# Reshaping a minibinder for leucine-responsive regulatory protein

The target is a leucine-responsive regulatory protein from Rhodobacterales, a member of a family of bacterial transcription regulators. The site consists of an exposed β-strand, a neighboring helix and their flanking loops.

Target sequence: MQPLDDRDRQILRLLQEDSRISNAELAERVGMSASALWRRVRALEETGVIERYGAVVNAPAMGLGFQAIVHVHLTRHDPEKLVEFIRAVEHSPLVQECYATTGQSDYHLRVLAPDLEAYNRFLEDFLFRLPAVASAQTNVVLRTIKRDRPVMP

Starting binder, 74 residues: SDDDEELREEFRALIIALKDEVAEAVKKGDYGPKTVEFKLSSGKKITFVVDDDNPEDYERFAREVERAVRKLLR

All structures and binding outcomes here are computed predictions, not experimental measurements.

The binder's second strand pairs with target residues Ala134 to Thr138, while its two helices lie against the surrounding surface. Each trial makes replacements in the reference, the best design so far. Replacements are always in the binder, and residues numbered above 100 always belong to the target.

## The rim of the interface

Trial 1. Swapping in R12Y/K44Y is predicted to leave a much weaker binder. Binder Arg12 only grazes Asn120, but Lys44 hydrogen-bonds to the backbone of Phe128, Leu130 and Val133. The variant has no reliable placement on the target. Tyrosine cannot reproduce lysine's compact, charged hydrogen-bond donor, a plausible cause, though both positions change together.

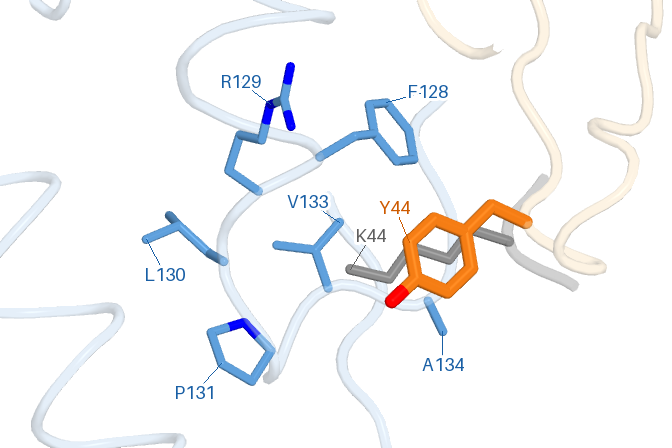
K44Y beside target Phe128, Leu130 and Val133, with the old side chain gray, the new one orange and target residues blue. The close-ups each come from a single predicted structure, whose polar contacts are dashed; the text goes by what most predictions agree on, which may be fewer bonds.

Trial 2. With L18A/E64D, predicted target engagement falls far below the reference. Binder Leu18 scarcely reaches Leu116, whereas Glu64 rests against it and hydrogen-bonds to its backbone. Again the model finds no convincing arrangement. Aspartate may be too short for that bond, or alanine may leave the binder's own core underfilled.

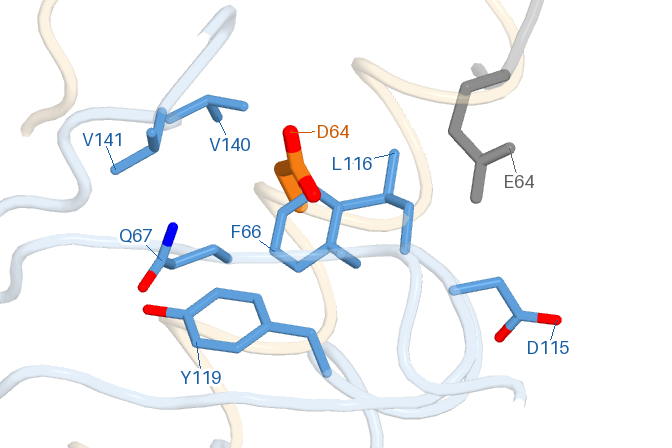
E64D near target Asp115 and Leu116, with the variant laid onto the earlier design's pose.

Trial 3. The D51W/K71N variant is modelled as a far worse binder. Position 51 only brushes Leu142 with either side chain. Binder Lys71 forms a salt bridge with Asp115, which Asn71 gives up while hydrogen-bonding to Glu117. A neutral amide may suit this acidic patch less well than a positive charge.

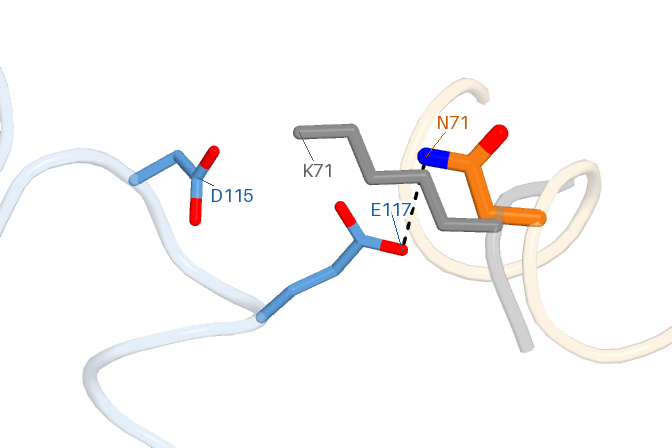
K71N beside target Asp115 and Glu117.

## The paired strand and its surroundings

Trial 4. Swapping in K45T/D57E should leave binding about as strong, so the reference stays. Binder Thr45 loses lysine's contact with Ser135 but keeps the backbone hydrogen bonds to Ala134 and Ala136. Glu57 loses contact with Leu142 but preserves the salt bridge to Arg143. Retaining these polar interactions may explain the tolerance.

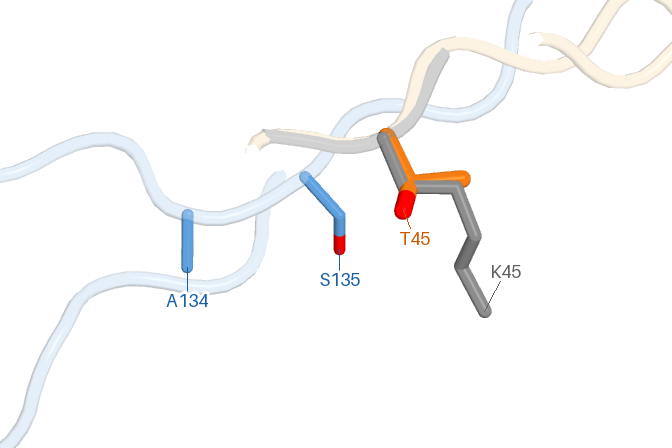
K45T beside target Ala134 and Ser135.

Trial 5. The computed effect of I15V/D57E is reduced engagement. Binder Ile15 touches Leu116 and Asn120, but the shorter valine reaches only Asn120. Glu57 now loses both the Leu142 contact and the Arg143 salt bridge. Elsewhere, Ala68 leaves Glu117 and Lys71 gains a salt bridge to it. Since D57E was tolerated in trial 4, I15V is the likelier cause, although it is not tested alone.

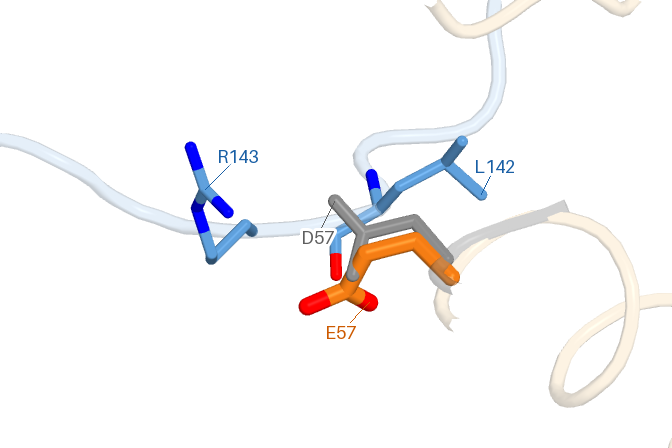
D57E beside target Leu142 and Arg143.

Trial 6. The K44V/D51V variant is predicted to bind far worse, and its position on the target is uncertain. Binder Asp51 has little contact to lose. Valine at 44, however, has no side-chain donor for the target backbone around Leu130, consistent with the reading of trial 1.

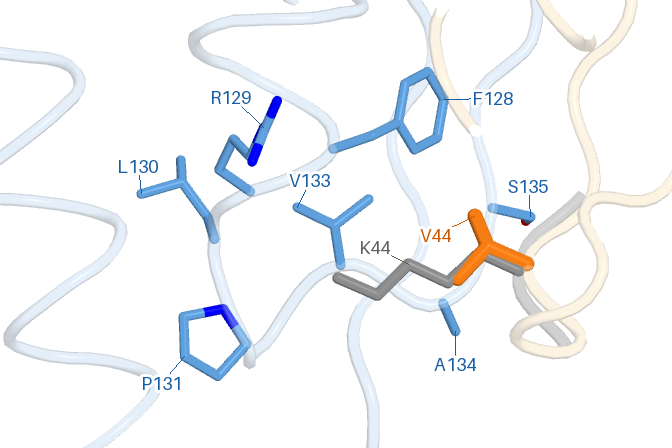
K44V beside target Phe128, Leu130, Val133 and Ala134.

## Around the target helix and its adjoining loops

Trial 7. Swapping in R8Q/L40V is expected to weaken binding greatly. Binder Gln8 still lies against Glu124 but lacks arginine's complementary charge. Val40 hardly reaches Phe128, which leucine contacts, and Ala68 loses Glu117. Poorer hydrophobic coverage and the lost charge could both contribute.

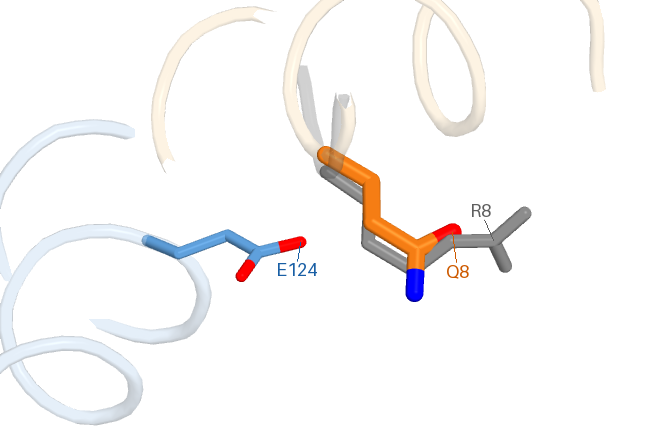
R8Q beside target Glu124.

Trial 8. With D4G/K44R, modelled engagement drops sharply. Binder Gly4 gives up the salt bridge to Arg129, although Leu7 gains contact there. Arg44 keeps lysine's hydrogen bonds but loses its packing against Val133. The cost may come from the missing salt bridge, glycine loosening the helix, or arginine's bulkier tip.

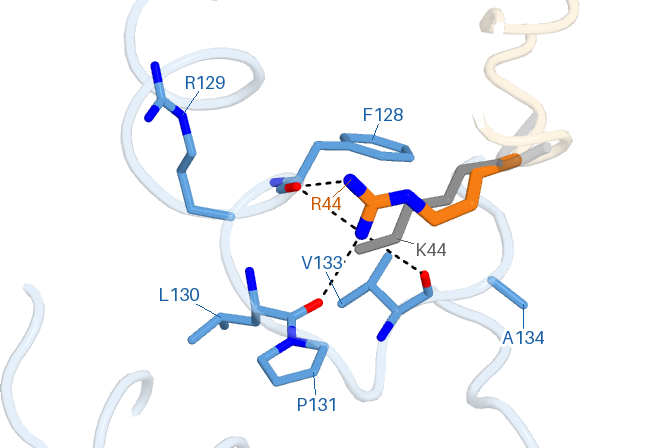
K44R beside target Phe128, Leu130, Val133 and Ala134.

Trial 9. The D51N/F61L variant is predicted to bind about as well as the reference, and is not carried forward. Binder Asn51 remains at the fringe of Leu142. Leu61 loses phenylalanine's contact with Val140 but keeps Leu142, suggesting that a smaller hydrophobic side chain can serve here.

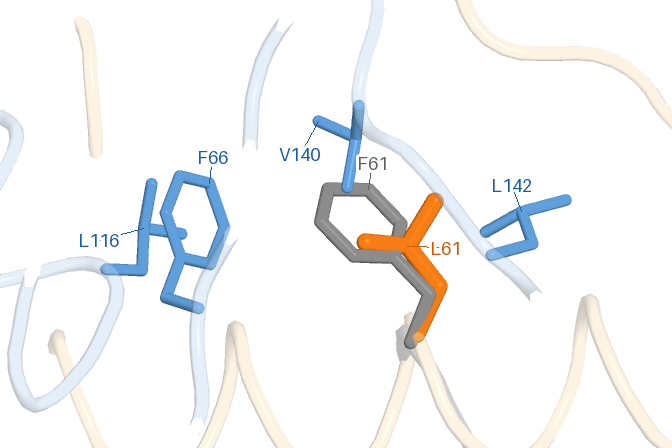
F61L near target Val140 and Leu142.

Trial 10. Swapping in L40Y/K45H leaves a much weaker binder in the prediction, with no dependable bound structure. In the reference, binder Leu40 meets Phe128 and Lys45 pairs with the target strand. That pairing uses backbone atoms, which histidine also offers, so crowding by Tyr40 is a reasonable but unproven explanation.

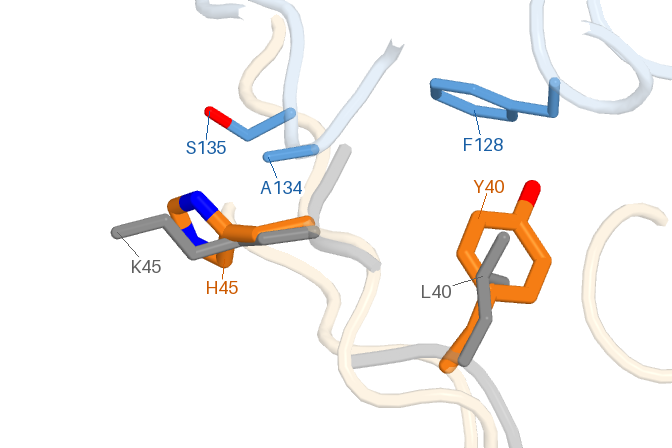
L40Y/K45H near target Phe128, Ala134 and Ser135.

Trial 11. Predicted engagement with F11M/K45T is reduced. Binder Met11 keeps contact with Asn120, Leu123 and Glu124, but loses Phe128 and a backbone hydrogen bond involving Asn120. Thr45 behaves as in trial 4, which directs suspicion toward methionine, whose flexible chain may be costly to fix in place.

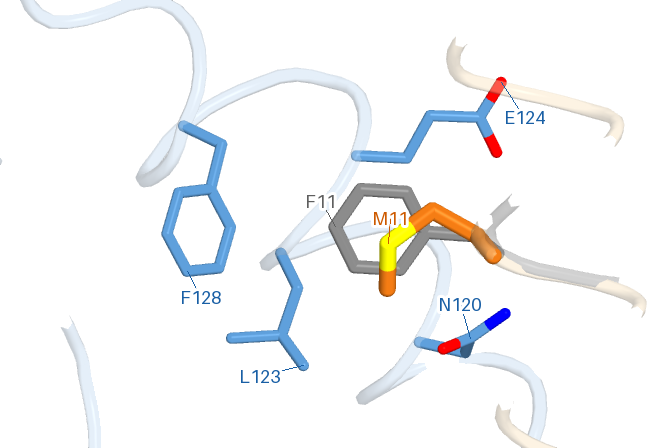
F11M beside target Asn120, Leu123, Glu124 and Phe128.

Trial 12. The F11L/I46V variant is computed to be a better binder and becomes the reference. Binder Leu11 keeps only Leu123 and Glu124, while Val46 keeps Phe128 and loses Leu123. The contacts do not explain the gain, though two smaller branched residues might fit together more comfortably. Leucine also lacks the interactions methionine lost, so those losses alone cannot account for trial 11.

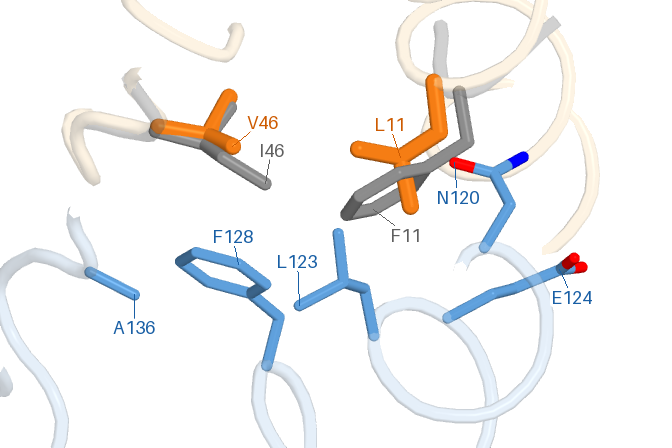
F11L/I46V near target Asn120, Leu123, Glu124 and Phe128.

## The acidic patches and the strand's flanks

Trial 13. Swapping in I15A/N54S is predicted to leave a much weaker binder. Binder Ala15 loses Leu116 and Asn120, and Ser54 loses asparagine's marginal contact with Arg143. Glu64 also loses its hydrogen bond to Leu116 and moves away from Asp115. Together with trial 5, this suggests that position 15 needs enough bulk to reach Leu116.

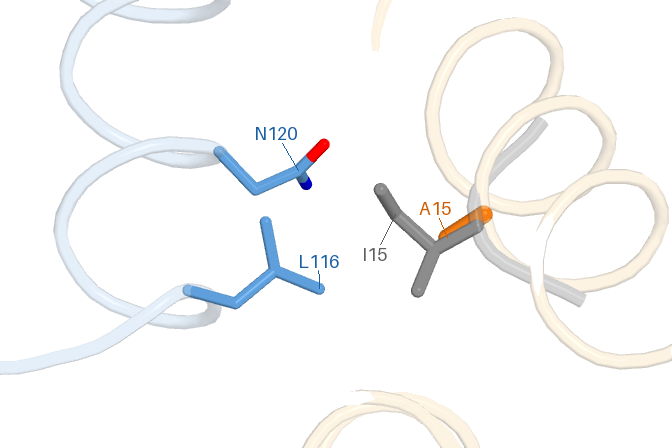
I15A beside target Leu116 and Asn120.

Trial 14. With R8E/K71R, expected engagement falls below the reference. Binder Arg8 forms a salt bridge with Glu124 in this reference, and Glu8 puts like charges together instead. Arg71 bridges both Asp115 and Glu117, Val49 gains backbone pairing with Val140, and Val50 meets Leu142, while Ala68 loses Glu117. Repulsion at position 8 may outweigh the gains.

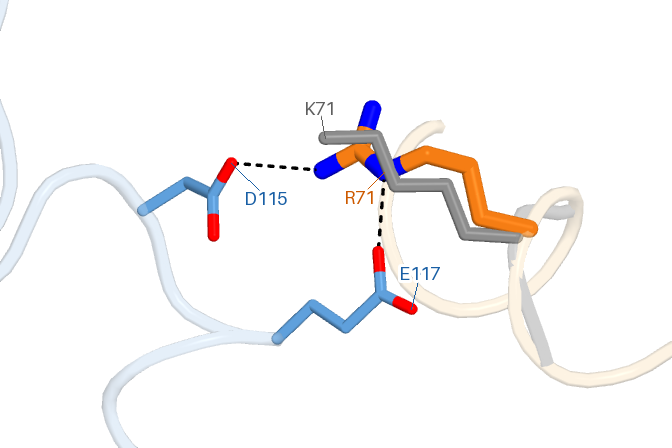
K71R beside target Asp115 and Glu117.

Trial 15. The L40Y/K71A variant is modelled as a far worse binder, with no trustworthy docking. Binder Ala71 cannot form the salt bridge to Asp115, and Tyr40 again puts a large ring where leucine meets Phe128. The result echoes trials 3 and 10 without separating the two causes.

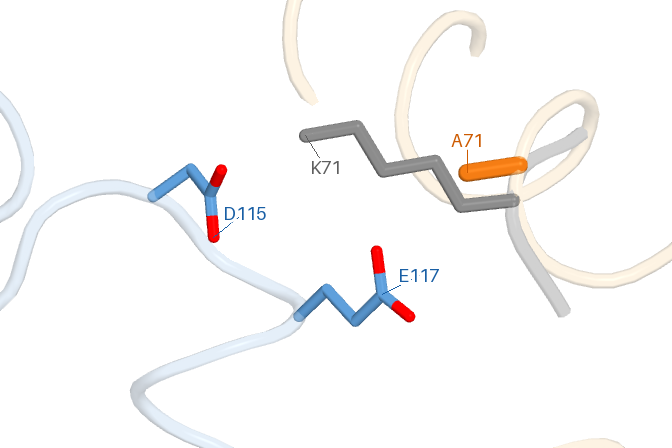
K71A beside target Asp115 and Glu117.

Trial 16. Swapping in V49I/D52S is predicted to give a stronger binder, which becomes the reference. Binder Ile49 retains valine's contact with Gln137 and backbone pairing with Thr138, while Ser52 largely withdraws from Leu142. Elsewhere, Phe48 loses Leu123 and Arg60 approaches the like-charged Arg143. These contacts offer no clear reason for the improvement.

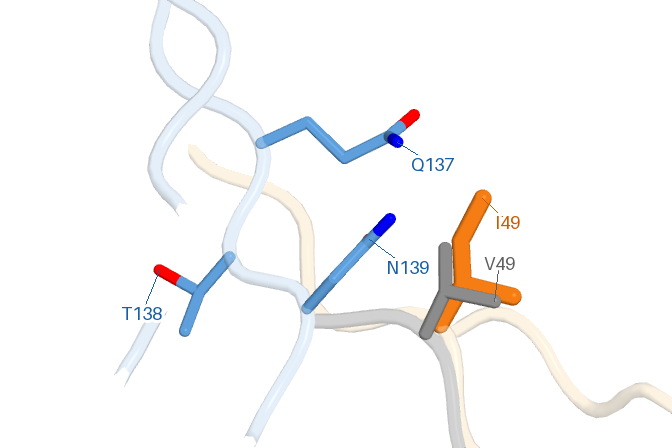
V49I beside target Gln137, Thr138 and Asn139.

## What the target wants

The best design overall carries F11L/I46V/V49I/D52S. It is predicted to bind better than the start, with a confidently modelled interface.

Final sequence: SDDDEELREELRALIIALKDEVAEAVKKGDYGPKTVEFKLSSGKKVTFIVDSDNPEDYERFAREVERAVRKLLR

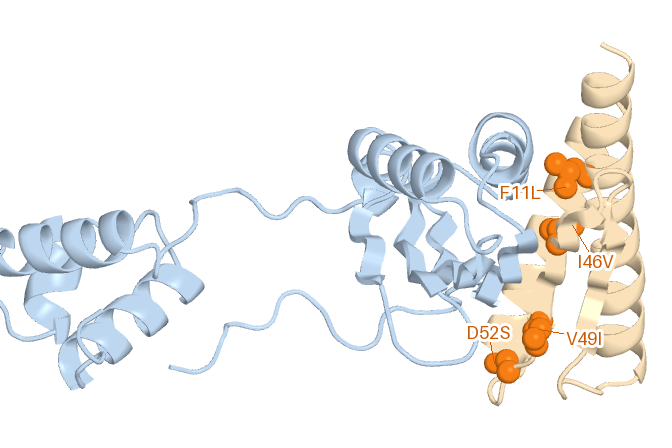
The final complex, with the target pale blue, the binder pale orange and side chains that differ from the start as orange spheres.

Because replacements come in pairs, preferences at single positions remain inferences. The predictions favor a binder strand that pairs through positions 45, 47 and 49 with target Ala134 to Thr138, with Lys44 donating hydrogen bonds to the preceding loop.

Beside that strand, they favor well-fitted hydrophobic residues: binder Leu11 against Leu123, Leu40 and Val46 against Phe128, Ile15 and Phe48 against Leu116, and phenylalanine or leucine at 61 against Leu142. At the rim, they favor acids at 4 and 57 facing Arg129 and Arg143, Arg8 facing Glu124, a positive charge at 71 facing Asp115, and Glu64 reaching the Leu116 backbone.

The predictions argue against replacing Lys44, shrinking Ile15, putting valine or tyrosine at 40, or removing the positive charges at 8 and 71. More contacts are not a dependable guide, since both predicted improvements come with some contacts lost.